The target is a bacterial acetyltransferase with this sequence: MGPGAIVTVMKLVGTRPIHTDRLVLRRWSVDDAQQMYDNLASDTEATRFVTWPPHPNVDATRLLLTGWVRGYDDPATFNWAVWLDEVIIGQIAVVDVDTRVNLAELGYCLGKRWWNHGYATETVKAVMSYLLDTAQVNKVEARHDPANIASGRVMENAGMVIEGLRRACVMDSCGPRDSQYHGLLRSEWRGQQADD

The starting nanobody, numbered sequentially along its chain, is: QVQLQESGGGLVQAGGSLRLSCTASGRTSSIKLMGWFRQAPGKEREFVATVTSSGTITDYADSVKGRFTISRDNAKNTVYLQMNSLKPEDTAVYYCAADSLFAGPTEQFYRYWGQGTQVTVSS

Predicted structure:
Amino acid sequence: MGPGAIVTVMKLVGTRPIHTDRLVLRRWSVDDAQQMYDNLASDTEATRFVTWPPHPNVDATRLLLTGWVRGYDDPATFNWAVWLDEVIIGQIAVVDVDTRVNLAELGYCLGKRWWNHGYATETVKAVMSYLLDTAQVNKVEARHDPANIASGRVMENAGMVIEGLRRACVMDSCGPRDSQYHGLLRSEWRGQQADD
Amino acid sequence: QVQLQESGGGLVQAGGSLRLSCTASGRTSSIKLMGWFRQAPGKEREFVATVTSSGTITDYADSVKGRFTISRDNAKNTVYLQMNSLKPEDTAVYYCAADSLFAGPTEQFYRYWGQGTQVTVSS
């Protein structure tokens, strides 16, 4: 038997504001629909590696946000708008959970205009710290299309460890696709913090 | 991961009723929202109904309000669609969908999908 992390129960702290050096991560509001549409949801390149097409109009975005706002009544909801000053530049959320091992999977997307500035890494680091420390999640996981090299670098720069390629494990419009997995255990994250 | 399995489709005369079921398996604790979409031949897939994991919040397409009822059995991880007063226009493949966020009526944001069940309403 190898050493195992003590599995804690996730604390249901929900989506609380997170401040970073440059960004504010906070709950979505229906009033955010125009910015989300303009900056993220209508962008064909920003959505290239997601499994769904860009939003056709702002009304589609407003309907989605109406649903997401209702979701904040659930304390297990983790879904942030990413703000740079007064501009919404992206989204990060917990998109899957395994309560048996206290694992949370992240998904994120930034608008193309804000790529290559370190914002994605800054966002992912902040949410991982919140989940591992405040919510006491035991493991954070994320996945990306193997062709999406930039997402892989973001995950590694945020401190995640490459865990493997899973073949034909997700569905998109062109059929089953491979997915590259990264993860970070709470114990590994604590080791990374001690280096500071 | 979550797997969804629909059942209960079939052939029914106009004015009749059917009950569809969708059972979720796998990492079901991550599901916040389950619902139904449908696709008639040659048409785009359209929203029918959703229910939250708590069972307390439901939403319906205008075309089915008053005729269809969505409900949830949390112990069985199963969502039901009771379809009454069926019309030929309700003929479609009905798809179960689920999401770990609250996607609402917008199909493109649902993370998990079933394979569909055929409902045919004859006049």

All structures and changes in binding described here come from a computational model of the interface, and none is measured.

The first variant changes the binder's Ser30 to Leu in CDR1. The starting design, which serves as the baseline, has no reliable placement on the target, so the serine has no known partners. Per the model, the substitution probably lowers affinity. The variant cannot be placed either, leaving no contacts to explain the loss.

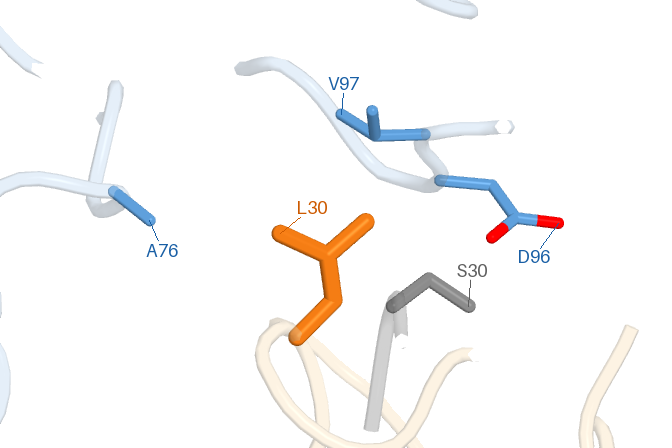
Ser30 to Leu near target Ala76, Asp96 and Val97, with the old side chain gray, the new one orange and target residues blue. The close-ups each come from a single predicted structure, whose polar contacts are dashed; a bond that most other predictions lack is treated as absent in the text.

Four CDR3 substitutions come together: Phe102 to Tyr, Ala103 to Asp, Gln108 to Glu and Phe109 to Leu, all at positions without established contacts. This sequence is predicted to bind more loosely than the baseline. Its position remains uncertain, and no single substitution can be blamed.

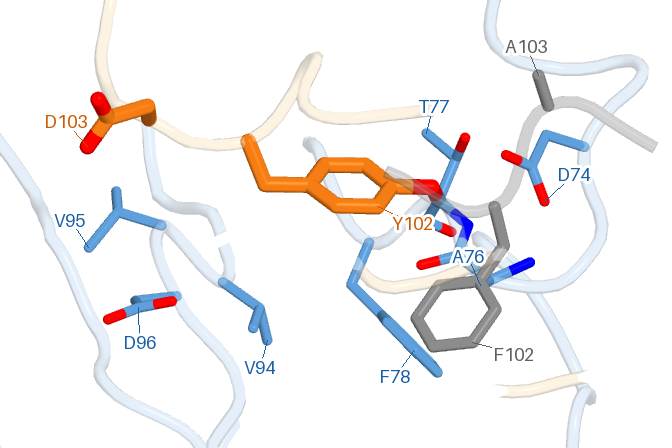
Phe102 to Tyr and Ala103 to Asp near target Asp74, Ala76 and Val95, with the old binder laid onto the new pose.

Ser29 to Phe in CDR1 is paired with Ala103 to Gln in CDR3, again with no known partners for the old residues. In the modelled complex, the variant binds less favorably than the baseline. It still finds no dependable orientation, so the cause is unclear.

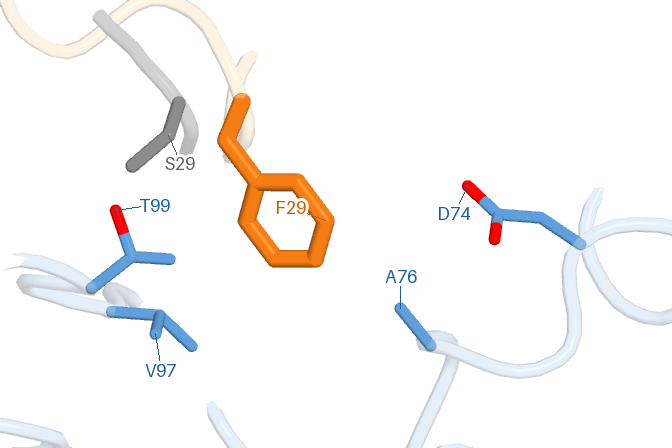
Ser29 to Phe near target Ala76, Val97 and Thr99.

The next variant combines Ser29 to Phe with Phe102 to Tyr in the same unplaced starting design. With this pair, the baseline is predicted to be outperformed, and the variant replaces it. A defined interface appears. The binder's Phe29 rests against target Ala76, Val97 and Thr99. Its Tyr102 lies over target Gly67, Gly71 and Asp74, hydrogen-bonds to Asp74 and makes a backbone-to-backbone bond with Trp68. Glycines leave room on a helix for a flat ring, and tyrosine adds a hydroxyl that phenylalanine lacks, which may help anchor the loop. Both substitutions appeared earlier in losing variants, so their value seems to depend on the accompanying residues.

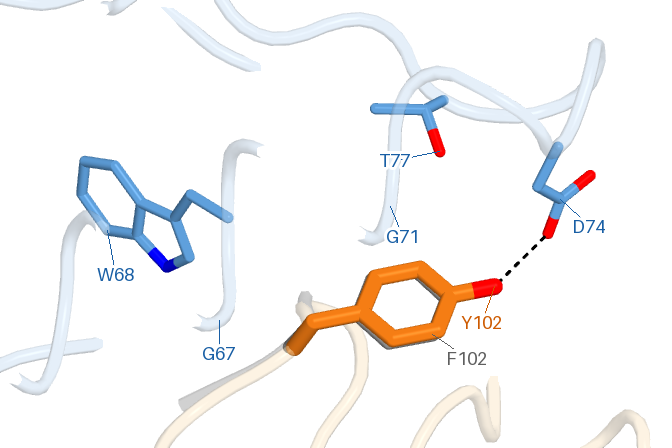
Phe102 to Tyr beside target Gly67, Trp68, Gly71 and Asp74.

Ser53 to Arg lengthens a CDR2 residue that has no consistent contact with the target. Upon this substitution, the complex is expected to form more readily, and it is carried forward. Arg53 makes a salt bridge with target Asp74. The long, positive side chain probably reaches an acid that serine could not engage.

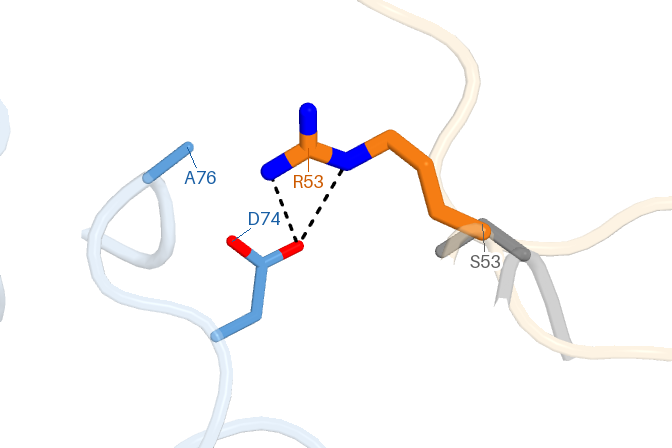
Ser53 to Arg beside target Asp74 and Ala76.

Phe29 to Trp, Ser30 to Lys, Tyr102 to Asp and Tyr112 to Pro are made together. In the baseline, Phe29 touches target Leu12, Ala76, Val97 and Thr99, while Ser30 hydrogen-bonds to Asp96 and the Val97 backbone. Tyr102 engages Trp68, Gly71 and Asp74, and Tyr112 grazes Val95 and Asp96. Per the model, the set probably lowers affinity sharply. The binder loses its defined placement. Replacing a ring with an acid next to target Asp74 is a plausible cause, though the other substitutions may contribute.

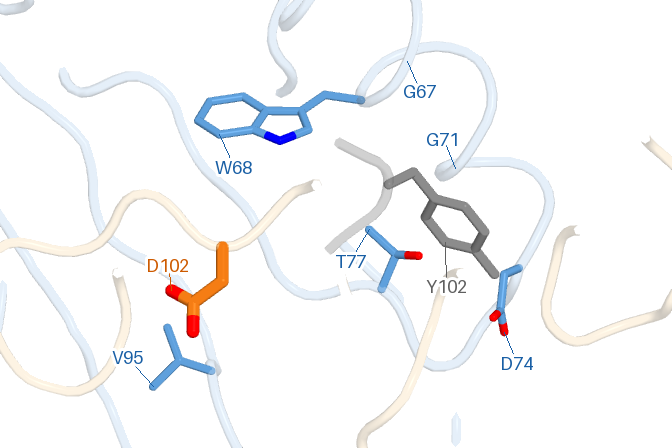
Tyr102 to Asp near target Trp68, Gly71 and Asp74, with the variant laid onto the earlier pose.

Gln108 to Glu alters a CDR3 residue that leans on target Pro53. The sequence containing it is predicted to bind far more loosely. Glu108 touches the same proline, so the contacts do not explain the drop. A negative charge may be poorly accommodated here in this pose.

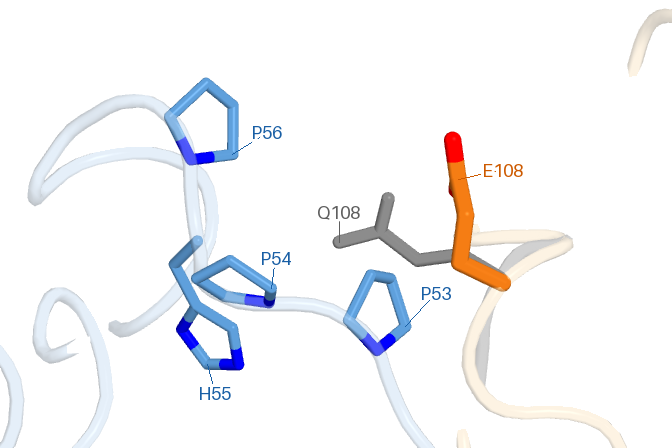
Gln108 to Glu beside target Pro53, Pro54, His55 and Pro56.

Phe29 to Ser restores the starting residue where the ring meets target Leu12, Ala76, Val97 and Thr99. In the modelled complex, this variant binds less favorably than the baseline. Ser29 only brushes Val97, Asp98 and Thr99. This isolates a contribution from Phe29, which likely covers a partly nonpolar patch that serine is too small to fill.

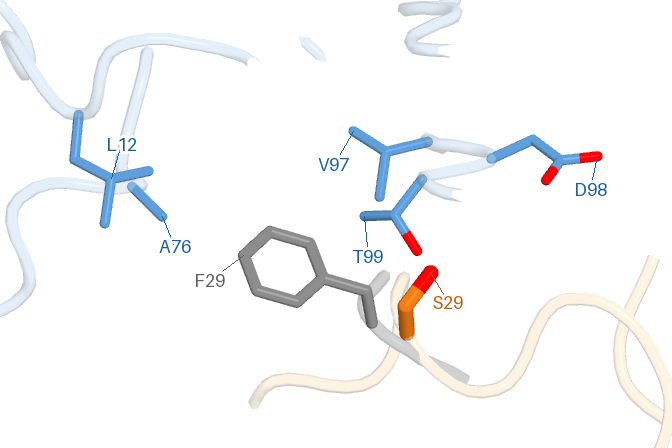
Phe29 to Ser near target Leu12, Ala76, Val97 and Thr99.

Another variant makes Phe29 to Thr, Arg53 to Lys, Tyr102 to Met and Arg111 to Ser. The first three positions hold the nonpolar patch, the Asp74 salt bridge and the glycine-bearing helix, respectively. Arg111 in CDR3 touches target Val95 and pairs with Glu105, but also sits near the like-charged Arg143. With these changes, the baseline is predicted to remain much the better binder. No trustworthy placement survives. Losing both aromatic rings may be responsible, but the effects cannot be separated.

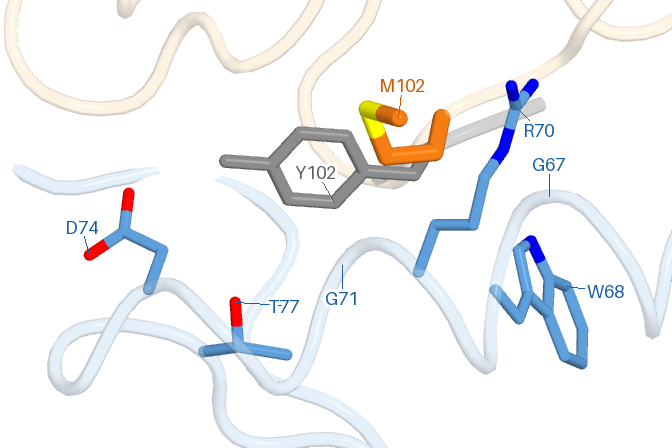
Tyr102 to Met near target Gly67, Trp68, Gly71 and Asp74.

Lys32 to Gln removes a CDR1 charge whose side chain lies against target Ala76. Upon this substitution, the complex is expected to form less readily. Gln32 hydrogen-bonds to target Thr77 and the Gly71 backbone, while the binder's Tyr102 gives up Asp74 for Arg70. The new bonds apparently do not repay that rearrangement, or the loss of positive charge near an acidic surface.

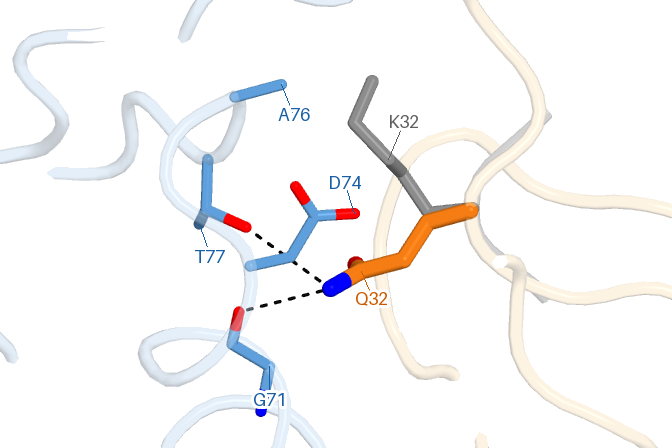
Lys32 to Gln among target Gly71, Asp74, Ala76 and Thr77.

Leu101 to Asn changes a CDR3 residue nestled against target Trp68 and Asn79. Per the model, it probably lowers affinity greatly. This single substitution leaves the binder without a reliable pose. Asparagine is similar in size but polar, suggesting that hydrophobic contact with the tryptophan is central to the interface.

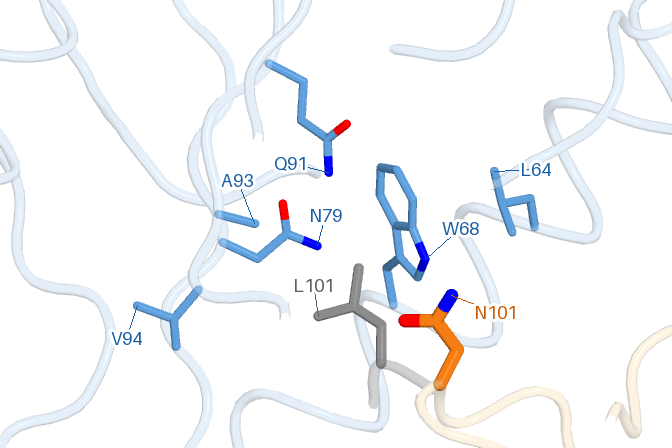
Leu101 to Asn near target Leu64, Trp68 and Asn79.

Leu33 to Asp in CDR1 accompanies Ser54 to Thr in CDR2, and neither old residue contacts the target consistently. The sequence containing both is predicted to bind more tightly and becomes the baseline. The pose shifts. Thr54 sits against target Asp74 and hydrogen-bonds to it through backbone and side chain, while Asp33 still has no stable partner. The binder's Thr52 also gains a bond to Asp74, and Lys32 forms a salt bridge with Asp96. In exchange, binder Arg27 loses its salt bridge to Asp98, and Phe29 leaves Leu12. Surrounding Asp74 with hydrogen-bond donors is a likely benefit, although neither substitution is tested alone.

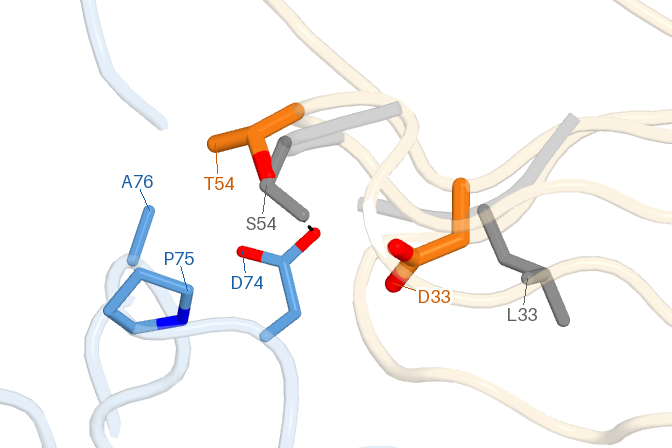
Ser54 to Thr and Leu33 to Asp near target Asp74, Pro75 and Ala76, with the old binder laid onto the new pose.

Phe29 to Ser returns alongside Thr56 to Ile, Asp99 to Gly and Ser100 to Arg. Phe29 now touches target Arg100, and Thr56 in CDR2 touches Asp74. In CDR3, the binder's Asp99 has no regular partner, while Ser100 rests on target Val95 and bonds to its backbone. In the modelled complex, the variant binds far less favorably, and its placement becomes uncertain. Ser29 was already unfavorable in the earlier pose, and arginine may be too bulky for serine's place against the strand, but neither is isolated here.

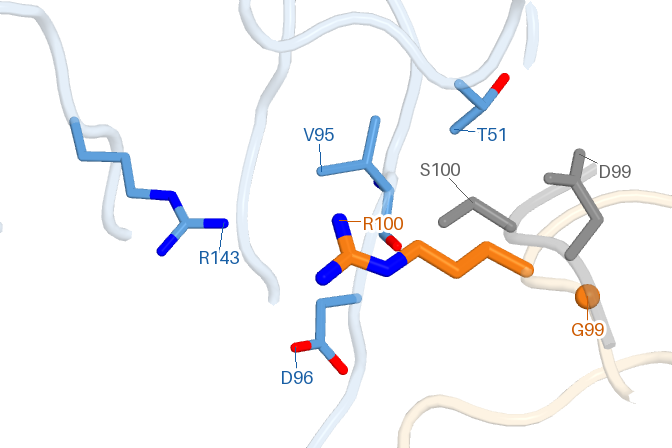
Ser100 to Arg and Asp99 to Gly near target Thr51, Val95, Asp96 and Arg143.

Thr52 to Ser is combined with Thr106 to Val, Gln108 to Glu and Arg111 to Gln. Thr52 hydrogen-bonds to target Asp74, Thr106 and Gln108 only skim Leu63, and Arg111 touches Thr51. With this set, the baseline is predicted to be outperformed, so all four are kept. Ser52 preserves the Asp74 bond, Val106 and Gln111 make only glancing contact, and Glu108 has no lasting partner. The binder's Ile57 gains contact with target Gly71 and Asp74, while Tyr102 loses its Trp68 backbone bond and Phe109 leaves Ala60. The smaller serine may let CDR2 settle closer, though credit cannot be assigned. Glu108, costly earlier, is perhaps tolerated because it no longer lies against target Pro53.

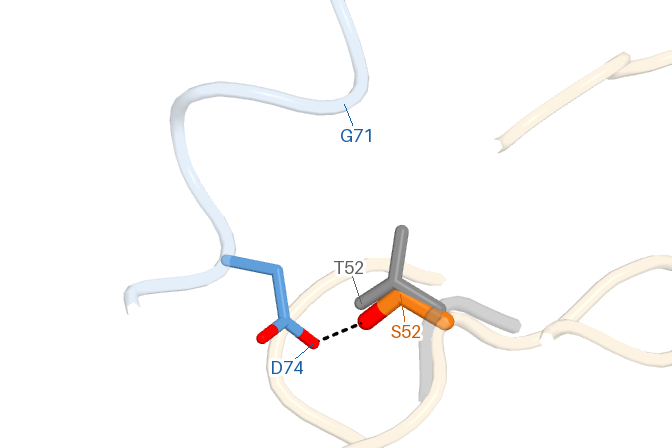
Thr52 to Ser beside target Gly71 and Asp74.

Ser30 to Asn is paired with Ile57 to Asn. Ser30 hydrogen-bonds to target Asp96, and Ile57 in CDR2 spans Arg70, Gly71, Asp73 and Asp74. Upon these substitutions, the complex is expected to form much less readily. Asn30 keeps the Asp96 bond and adds one to the Val97 backbone, but Asn57 retains only Arg70. The pose moves, and the binder's Lys32 loses its bond to the Val95 backbone. The loss of isoleucine's broad nonpolar contact is a likely cause, though Asn30 may also drive the shift.

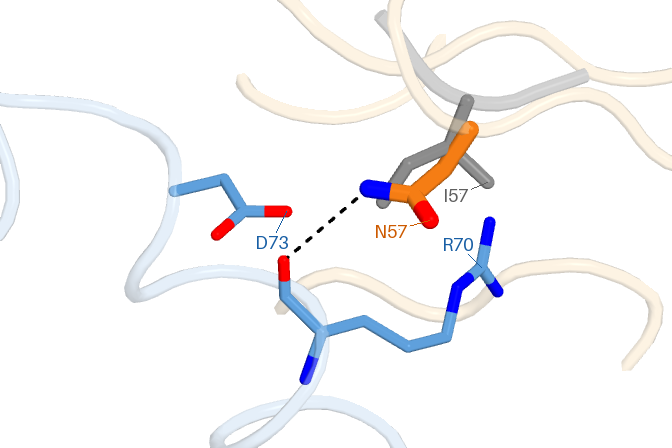
Ile57 to Asn near target Arg70 and Asp73, with the old binder laid onto the new pose.

The best design carries Ser29 to Phe, Leu33 to Asp, Thr52 to Ser, Ser53 to Arg, Ser54 to Thr, Phe102 to Tyr, Thr106 to Val, Gln108 to Glu and Arg111 to Gln. It has a confidently modelled interface and is predicted to bind far better than the start.

Its sequence is: QVQLQESGGGLVQAGGSLRLSCTASGRTFSIKDMGWFRQAPGKEREFVATVSRTGTITDYADSVKGRFTISRDNAKNTVYLQMNSLKPEDTAVYYCAADSLYAGPVEEFYQYWGQGTQVTVSS

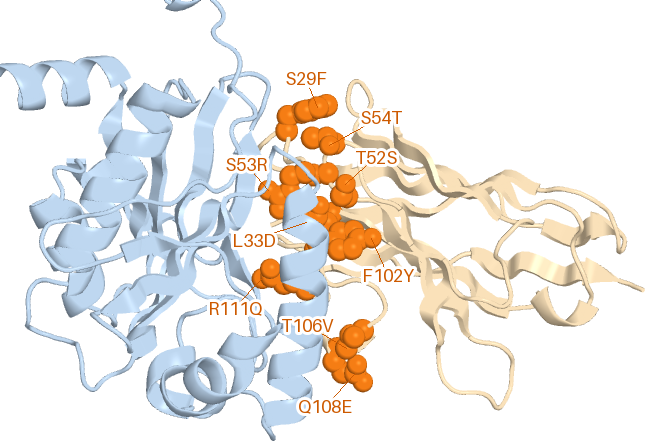
The final complex, with the target pale blue, the binder pale orange and side chains that differ from the start as orange spheres.

The predictions favor a binder that surrounds target Asp74 with hydrogen-bond donors. Small hydroxyl residues at binder positions 52 and 54 supply these, along with the backbone of Arg53, which ends up against target Ala76. The target helix from Leu63 to Asp73 favors nonpolar and aromatic partners: binder Leu101 on Trp68, Tyr102 and Ile57 over Arg70 and Gly71, and Phe109 on Leu63 and Leu64. Binder Asp59 complements the charge of Arg70.

Along the target strand from Val95 to Asp98, the modelled interface relies on backbone hydrogen bonds from CDR1 and Ser100, with binder Ser30 and Lys32 engaging Asp96. Phenylalanine is favored over serine at binder position 29, which finishes against target Arg100.

The predictions argue against making Leu101 polar or neutralizing Lys32 and, less directly, against replacing Ile57 with a polar residue or removing the ring at position 102. Glutamate at 108 is disfavored when it meets target Pro53. Extra hydrogen bonds do not ensure a predicted gain when they come at the cost of established contacts.